# Editing a nanobody against ribosomal protein uL5

The nanobody in this study covered a stretch of beta sheet on bacterial large ribosomal subunit protein uL5, along with a neighbouring loop bearing an exposed phenylalanine. All structures and changes in binding came from computation, not experiment.

Target: MKSLLEKINKDLRPTLQKELGVKNIHSLPSVAKTVINVGIRSDVGDKKVIENIIQDLKAIAGQSPVKTLAKKSVSAFKVREGQVVGLMVTLRGRRMYDFLDKLMNVTLARVRDFRGLEEKGFDSSGNYSIGLKDQTAFPEISSDQMKTPFGLQVTIVMRAENKDHAKKFLKLIGLPLKK

Starting nanobody: QVQLVESGGGSVQAGGSLRLSCAASGNTFSILNMGWFRQAPGKEREGVAALNVGSGSTYYADSVKGRFTVSLDNAKNTVYLQMNSLKPEDTALYYCAALTFELDRDGRTADARIYWGQGTQVTVSA

Folding the sequences together gives this model.
């Protein structure tokens, strides 16, 4: 079976070059990296919950996450400067494309009532962010009882000359946008 | 990027009730917490009530505990503040706020950020 990266390089790049009218192959858009971010509510201080989330995220991403820290205190939300507020994984290369293939073709189809991704997920540079309310849409996650649900944000960071090129690339590789 | 739109403010007699609404739009999947803050003339902005979107845990300022209830409509990304037994000292401009996580461009760190609504005026007359 051809990987997403192989499909891009062999089948999709010629189509994309024609569609964009780009003469220089170095001007074709590509995915620079993909970042998976998970918010952690660490005010309860439950290290077991954080470790369980780390295990799930490691299974989903194929590599261990790093902890992220709050830069500013916000007392009304019980967040202190320096407190762990999240977990993050940065994916590159073949592992990244394998993850994206799974996300677009398996995970999103498992999301309850999925009707397509919203256009508002694009930023001004053409990067795309996808929110998932919990981890159970991923096939790696067993239905073991008692796991704490956690939300994931997946950000696809694009290398492209402009936003329109980035959008066309993501649509071409299978990003399921709402009509 | 998250946008917050408040509604439901107004004037009411002491002892009355009001319900404030705050609808979130944009990248709402990044929201960890939502809450209400208020600022009376000549005073600093203070936290009133907040909740964690995932767990549903709530927090209240002592001055409003037992009178105000914060809640979330799980389908609409909308947080509410039910204000009962209102007192003149509750008069203030009420703001909705969202605590979010935004990834830096290097992907090495993520920052917690706070987004604010425009505010809605609540006036409680004696």
């Amino acid at each position: 079976m051809k990987s997403l990266l192989e499909k891009i390089n062999k089948d999709l790049r010629p189509t994309l070059q024609k569609e964009l009218g780009v003469k220089n192959i170095h001007s074709l858009p590509s995915v620079a990296k993909t970042v998976i971010n998970v918010g952690i509510r660490s005010d309860v201080g439950d290290k077991k919950v954080i470790e369980n989330i780390i295990q799930d995220l490691k299974a989903i991403a194929g590599q261990s996450p790093v902890k992220t820290l709050a830069k500013k205190s916000v007392s009304a939300f019980k967040v202190r400067e320096g407190q762990v507020v999240g977990l993050m994984v940065t994916l590159r290369g073949r592992r990244m494309y394998d993850f994206l293939d799974k996300l677009m073709n398996v995970t999103l189809a498992r999301v309850r009532d999925f009707r397509g991704l919203e256009e508002k997920g694009f930023d001004s540079s053409g990067n795309y962010s996808i929110g998932l309310k919990d981890q159970t849409a991923f096939p790696e996650i067993s239905s073991d009882q008692m796991k704490t649900p956690f939300g994931l944000q997946v950000t696809i960071v694009m290398r492209a000359e402009n936003k329109d090129h980035a959008k066309k690339f993501l649509k071409l590789i299978g990003l399921p946008l709402k009509k | 990027q998250v946008q917050l739109v408040e509604s439901g403010g107004g004037s009411v007699q002491a002892g009355g009730s009001l319900r404030l609404s705050c609808a979130a739009s944009g990248n709402t999947f990044s929201i960890l917490n939502m809450g209400w803050f208020r600022q009376a003339p000549g005073k600093e902005r203070e936290g009133v009530a907040a909740l964690n979107v995932g767990s549903g845990s709530t927090y209240y300022a002592d001055s409003v505990k037992g009178r105000f209830t914060v809640s979330l409509d799980n389908a609409k990304n909308t947080v509410y503040l039910q204000m009962n037994s209102l007192k003149p000292e509750d008069t203030a401009l009420y703001y909705c706020a969202a605590l979010t996580f935004e990834l830096d461009r290097d992907g090495r760190t993520a920052d917690a950020r706070i987004y604010w609504g425009q505010g809605t005026q609540v006036t409680v007359s004696a």

Residues are numbered sequentially along each chain, not by an antibody scheme. At the start, the nanobody's CDR3 lay across the target's Val35, Thr68, Val85 and Met88, while CDR2 met Arg41. All three CDRs and a framework residue gathered around the target's Phe77.

Every edit was made to the nanobody, and each candidate was built on and compared with the best design so far.

## Asn33 to Thr, Gly35 to Leu, Ser57 to Gly and Leu103 to Pro

This candidate, edited in every CDR, ranked worse and yielded no reliable pose. Nanobody positions 33 and 35 had faced the target's Phe77, 57 its Arg41, and 103 its Val35 and Met88. With so much disturbed, no single edit could be blamed.

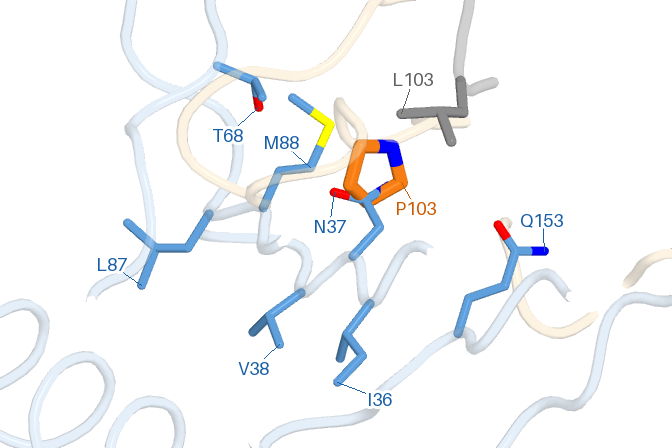
Leu103 to Pro, overlaid on the earlier pose near target Asn37, Met88 and Gln153, with the old side chain gray, the new one orange and target residues blue. These views use one predicted model apiece and draw its polar contacts as dashes; the text goes by what most predictions agree on, which may be fewer bonds.

## Leu32 to Met

Methionine at CDR1 position 32 was predicted to be tolerated, ranking about the same. It reached the target's Gly39, where leucine had made no lasting contact. The pose shifted and added contacts elsewhere, but these brought no advantage, and leucine stayed.

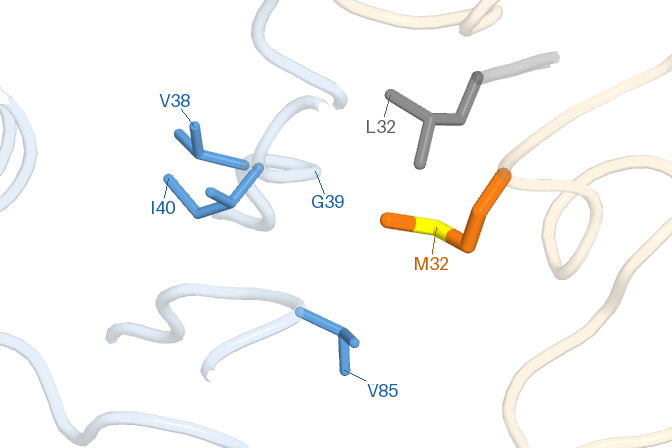
Leu32 to Met near target Val38, Gly39, Ile40 and Val85.

## Phe29 to Leu, Gly35 to Ala, Leu99 to Pro and Leu103 to Phe

These CDR1 and CDR3 edits were predicted to diminish binding, and the complex could not be modelled with confidence. The nanobody's Leu99 had rested against target Phe77, and Leu103 against Val35 and Met88. Proline may have distorted CDR3, though its effect was not isolated.

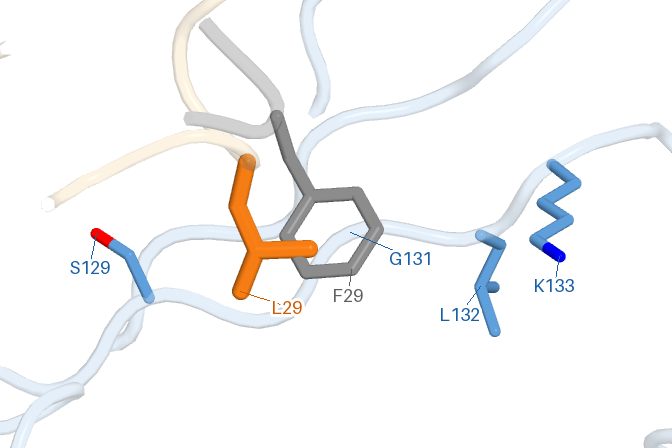
Phe29 to Leu near target Ser129, Gly131, Leu132 and Lys133.

## Asp106 to Asn

Removing this CDR3 charge was predicted to be harmless but no help, so it was not adopted. Both residues hydrogen-bonded to the target's Lys33 through the backbone, which probably explains why the side chain mattered little.

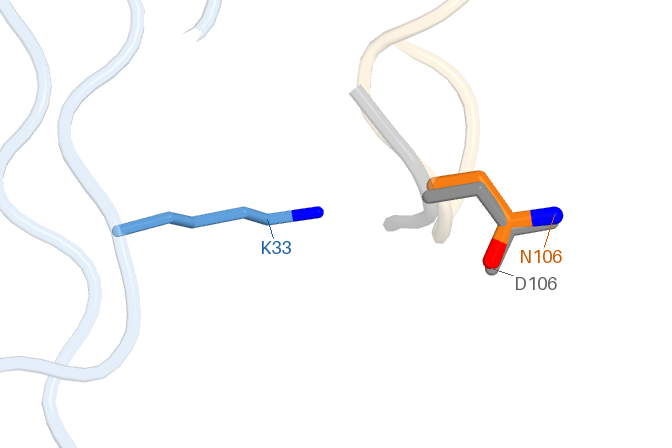
Asp106 to Asn beside target Lys33.

## Asn33 to Gly, Asp106 to Asn, Arg108 to Tyr and Ala110 to Pro

Together these edits ranked far better, and all four were carried forward. In a shifted pose, CDR3's Pro110 lay against the target's Asn37 and Met88, whereas alanine had met Thr68. Tyr108 reached the target's Lys33 and Val157, where arginine had only grazed Met88. Asn106 lost its bond to Lys33, and CDR1's Gly33 kept only faint contact with Phe77.

CDR2 also gained contacts, including a hydrogen bond from Ser55 to the target's Asp43. Glycine may have made room and proline may have stiffened CDR3, but the credit belonged to the set.

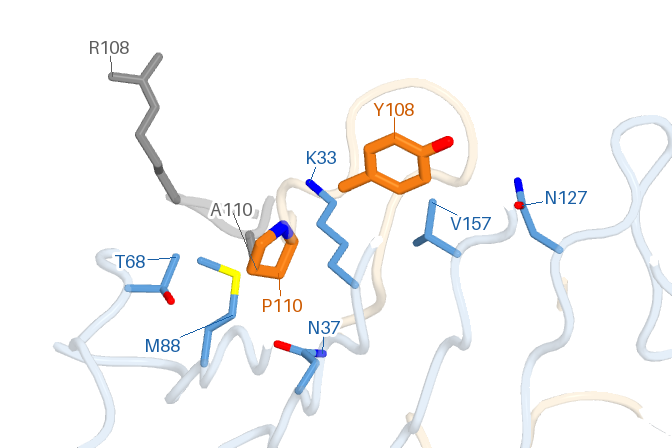
Ala110 to Pro and Arg108 to Tyr among target Lys33, Asn37, Met88 and Val157.

## Phe101 to Gly

Glycine at CDR3 position 101 was predicted to be severely damaging. The phenylalanine had covered the target's Asn37, Val38, Gly39, Thr68, Val85 and Gly86, and without it no dependable pose emerged. Glycines in a sheet leave a shallow hollow, which this side chain had probably filled.

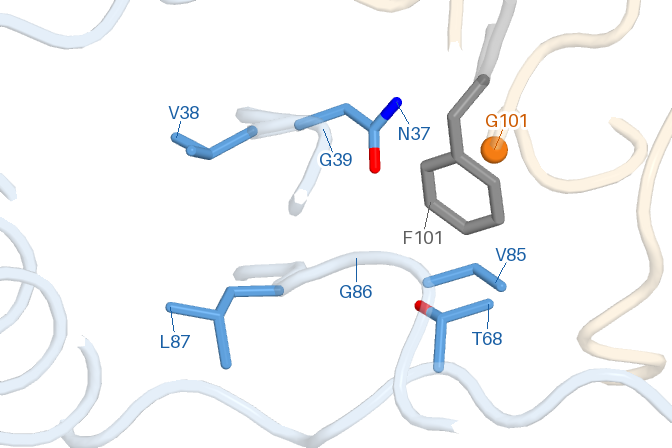
Phe101 to Gly over target Asn37, Gly39, Thr68, Val85 and Gly86.

## Ala112 to Leu

Leucine at CDR3 position 112 was predicted to boost binding and joined the best design so far. Alanine had made no consistent contact, but leucine reached the target's Val85. Burying this nonpolar surface apparently outweighed the lost contact between the nanobody's Ile114 and target Val74.

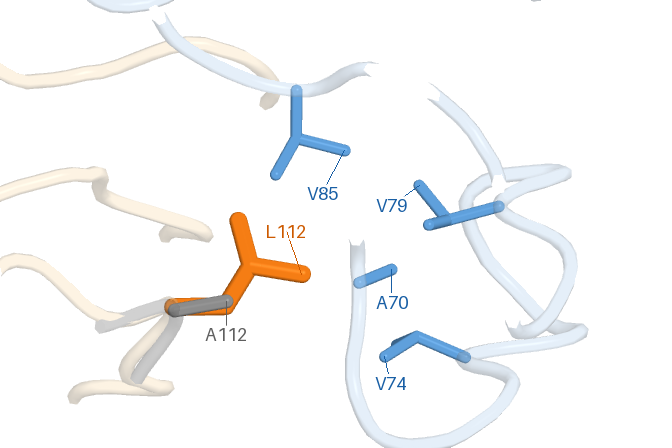
Ala112 to Leu near target Ala70, Val74, Val79 and Val85.

## Leu32 to Ile, Gly33 to Asp, Phe101 to Arg and Leu103 to Pro

This combination ranked worse. In CDR1, Ile32 added contact with the target's Ile40, and Asp33 formed a salt bridge with Arg41. In CDR3, Arg101 hydrogen-bonded to target Asn37 and Thr68 but covered less of the sheet.

Pro103, lacking an amide hydrogen, lost leucine's backbone bond to target Gln153, along with its contacts with Val35 and Asn37. The pose moved, and the new polar interactions apparently did not repay the losses.

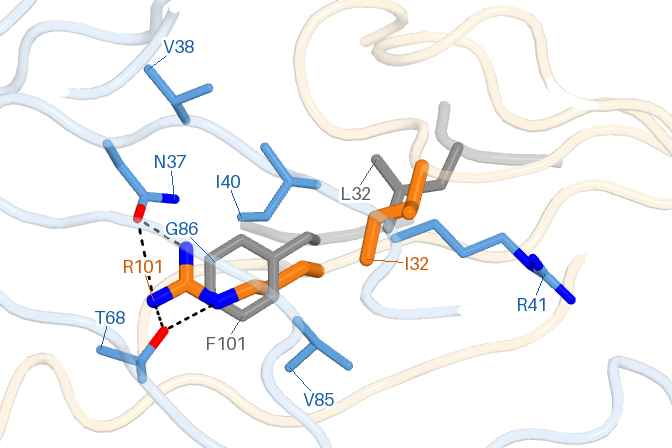
Phe101 to Arg and Leu32 to Ile near target Asn37, Ile40, Arg41 and Thr68.

## Ser55 to Tyr

Tyrosine at CDR2 position 55 was predicted to be harmful. It leaned against the target's Arg41 but gave up serine's hydrogen bond to Asp43. A short side chain seemed better placed to offer that carboxylate a hydroxyl.

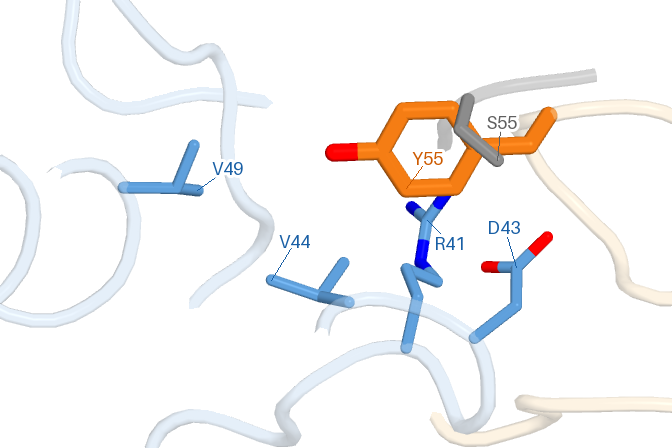
Ser55 to Tyr near target Arg41, Asp43 and Val44.

## Gly54 to Tyr

Placing tyrosine at CDR2 position 54 ranked far worse. Glycine had brushed the target's Arg41, and the ring merely skimmed Pro149. Meanwhile, the nanobody's Ser57 lost its hydrogen bond to target Asp43, suggesting that the loop depended on glycine's small size or backbone freedom.

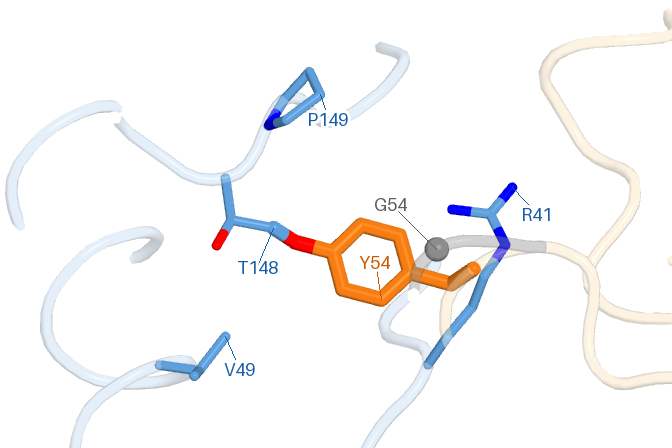
Gly54 to Tyr near target Arg41, Thr148 and Pro149.

## Gly33 to Asp, Leu99 to Glu, Phe101 to Ser and Asp111 to Ile

A large drop in binding was predicted for this candidate. CDR1's Asp33 and CDR3's Glu99 put charges against the target's nonpolar Phe77. Ser101 made a backbone bond to target Asn37 but left the sheet uncovered, and Ile111 lost a slight contact with Lys71. Both buried charge and lost packing were plausible causes.

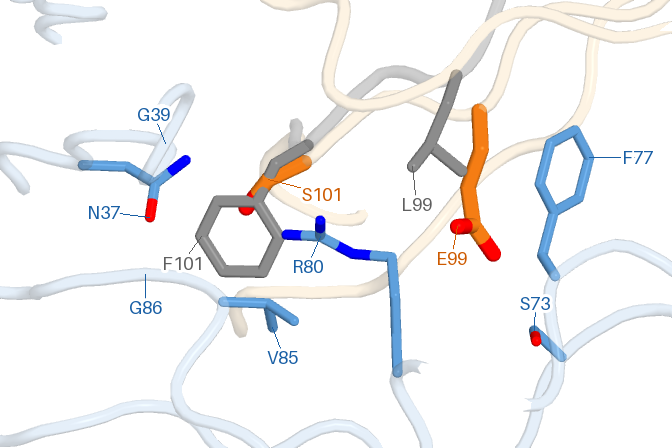
Phe101 to Ser and Leu99 to Glu near target Asn37, Phe77 and Val85.

## Leu112 to Val

Shortening this CDR3 side chain ranked worse. Valine still touched the target's Val85, and contacts were even gained elsewhere, so the contacts alone did not explain the result. Leucine's longer reach may have filled the space better.

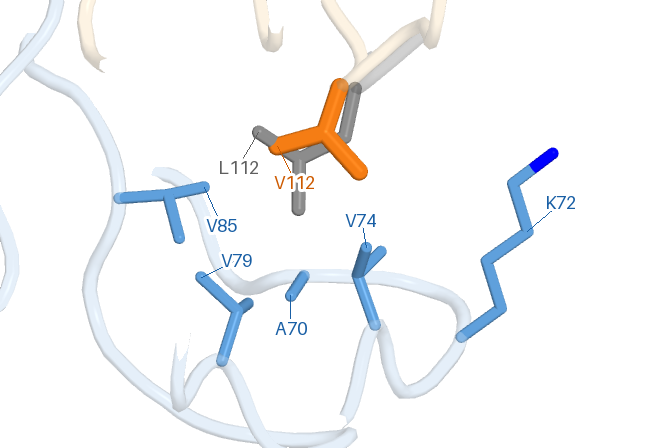
Leu112 to Val near target Ala70, Val74, Val79 and Val85.

## Gly54 to Asn, Glu102 to Ser, Asp111 to Ser and Leu112 to Thr

These edits were predicted to diminish binding sharply. In CDR3, Ser102 remained marginal beside the target's Asn37 and Gln153, Ser111 lost touch with Lys71, and Thr112 set a smaller, more polar group against Val85. CDR2's Asn54 scarcely met target Gly39, and Ser57 again lost its bond to Asp43. The changes at 54 and 112 were likely suspects, given the earlier single edits.

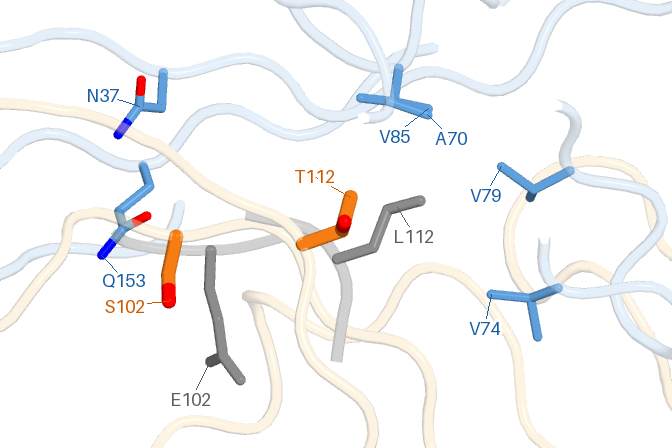
Leu112 to Thr and Glu102 to Ser near target Asn37, Val85 and Gln153.

## Asn52 to Tyr

Tyrosine at CDR2 position 52 was predicted to be damaging. Asparagine had hydrogen-bonded to the backbone of the target's Arg41 and Ser42. Tyrosine spread across Arg41, Ser42, Asp43 and Phe77 and bonded to the Phe77 backbone instead. Broader contact seemed a poor exchange for the amide's well-placed bonds.

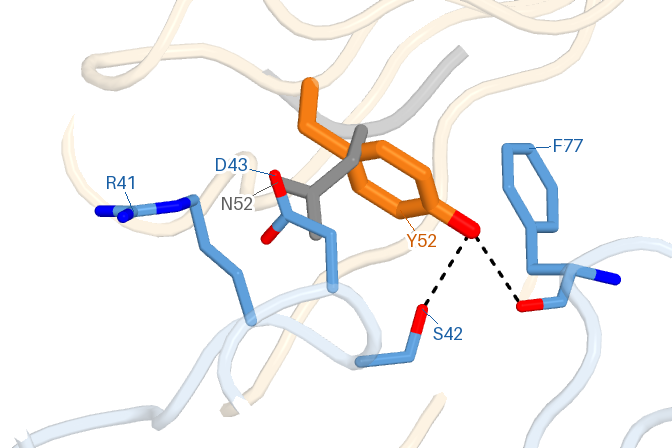
Asn52 to Tyr among target Arg41, Ser42, Asp43 and Phe77.

## Phe101 to Leu

Leucine at CDR3 position 101 was predicted to be advantageous and was kept. It covered less of the sheet than phenylalanine, but still met the target's Gly39 and Val85 and made a backbone hydrogen bond to Asn37. The nanobody's Pro110 gained contact with target Thr68, and Leu112 with Ala70. A smaller hydrophobic group may have let the loop settle closer.

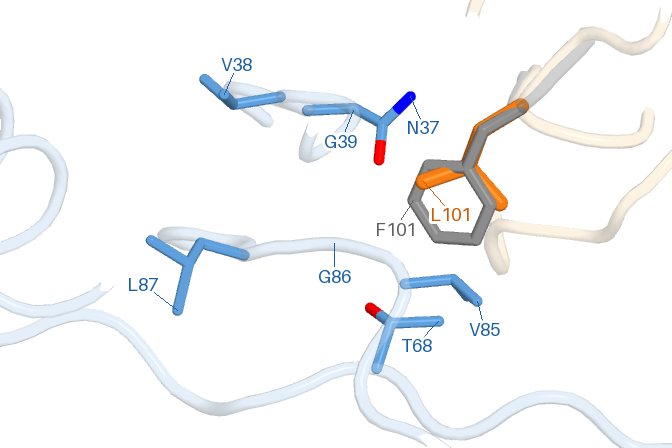
Phe101 to Leu over target Asn37, Gly39, Thr68 and Val85.

## Tyr108 to Arg

Restoring arginine at CDR3 position 108 left the ranking essentially unchanged, and tyrosine stayed. Tyrosine had hydrogen-bonded to the target's Asn127 and lain against Thr155 and Val157, while arginine only brushed Met88. Those contacts therefore seemed dispensable, and tyrosine was unlikely to explain the earlier large gain alone.

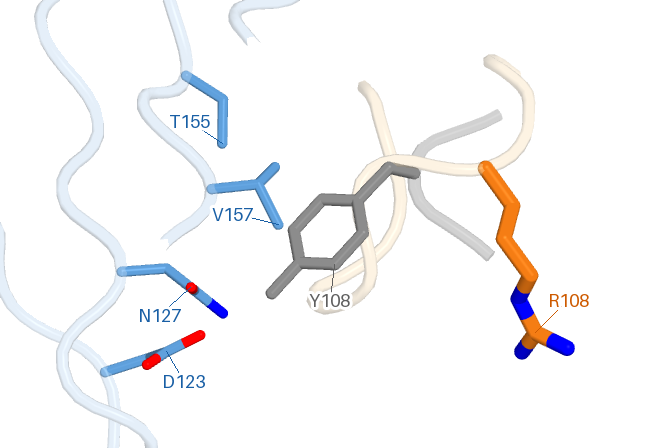
Tyr108 to Arg near target Asp123, Asn127, Thr155 and Val157.

## Ser55 to Leu, Leu101 to Phe, Leu103 to Ile and Leu112 to Phe

This candidate ranked far worse. In CDR3, Ile103 preserved leucine's contacts, Phe101 covered more of the sheet, and Phe112 additionally reached the target's Val79. However, CDR2's Leu55 could not hydrogen-bond to target Asp43, and bonds from the nanobody's Ile31, Asn52 and Tyr59 to target Arg41, Ser42 and Asp43, respectively, also vanished. Extra bulk apparently could not replace that network.

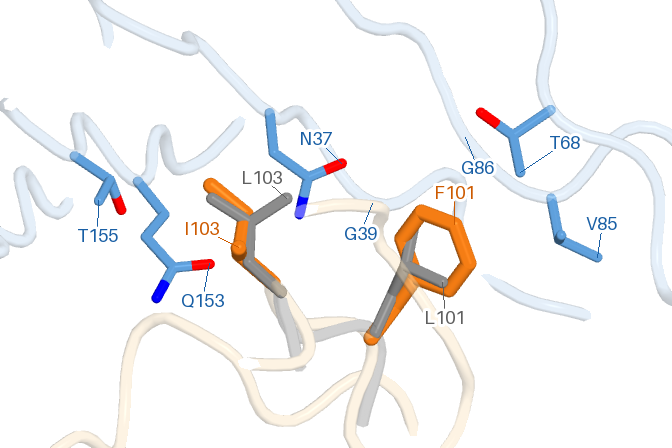
Leu101 to Phe and Leu103 to Ile near target Asn37, Val85 and Gln153.

## The resulting design

The best design overall combined Asn33 to Gly, Phe101 to Leu, Asp106 to Asn, Arg108 to Tyr, Ala110 to Pro and Ala112 to Leu. It ranked far better than the start, with a confidently predicted interface.

Final nanobody: QVQLVESGGGSVQAGGSLRLSCAASGNTFSILGMGWFRQAPGKEREGVAALNVGSGSTYYADSVKGRFTVSLDNAKNTVYLQMNSLKPEDTALYYCAALTLELDRNGYTPDLRIYWGQGTQVTVSA

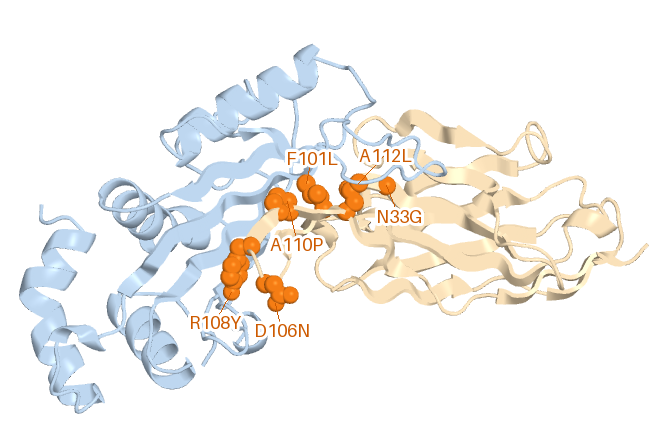
The whole final complex, with the target pale blue, the nanobody pale orange and side chains that differ from the start as orange spheres.

## What this target wants from a binder

On the sheet, the predictions favored medium-sized hydrophobic side chains in CDR3. Leucine was preferred to phenylalanine at 101, over target Gly39 and Val85, and to alanine or valine at 112, beside Ala70 and Val85. Leu103, Pro110 and Gly33 belonged to the best arrangement, though none was tested alone, and Phe37, Ala50 and Leu99 gave target Phe77 nonpolar surroundings.

At the target's loop from Arg41 to Asp43, the predictions favored a compact, polar CDR2, with Asn52 bonding to the backbone, glycine at 54, and the hydroxyls of Ser55, Ser57 and Tyr59 meeting Asp43. Nanobody positions 32, 106 and 108 tolerated the alternatives tried singly.

The predictions argued against bulky rings at 52, 54 and 55 and against emptying position 101. Less certainly, they disfavored charges against Phe77 and proline at 99 or 103. Additional contacts often failed to help, especially when they came at the cost of an existing hydrogen bond.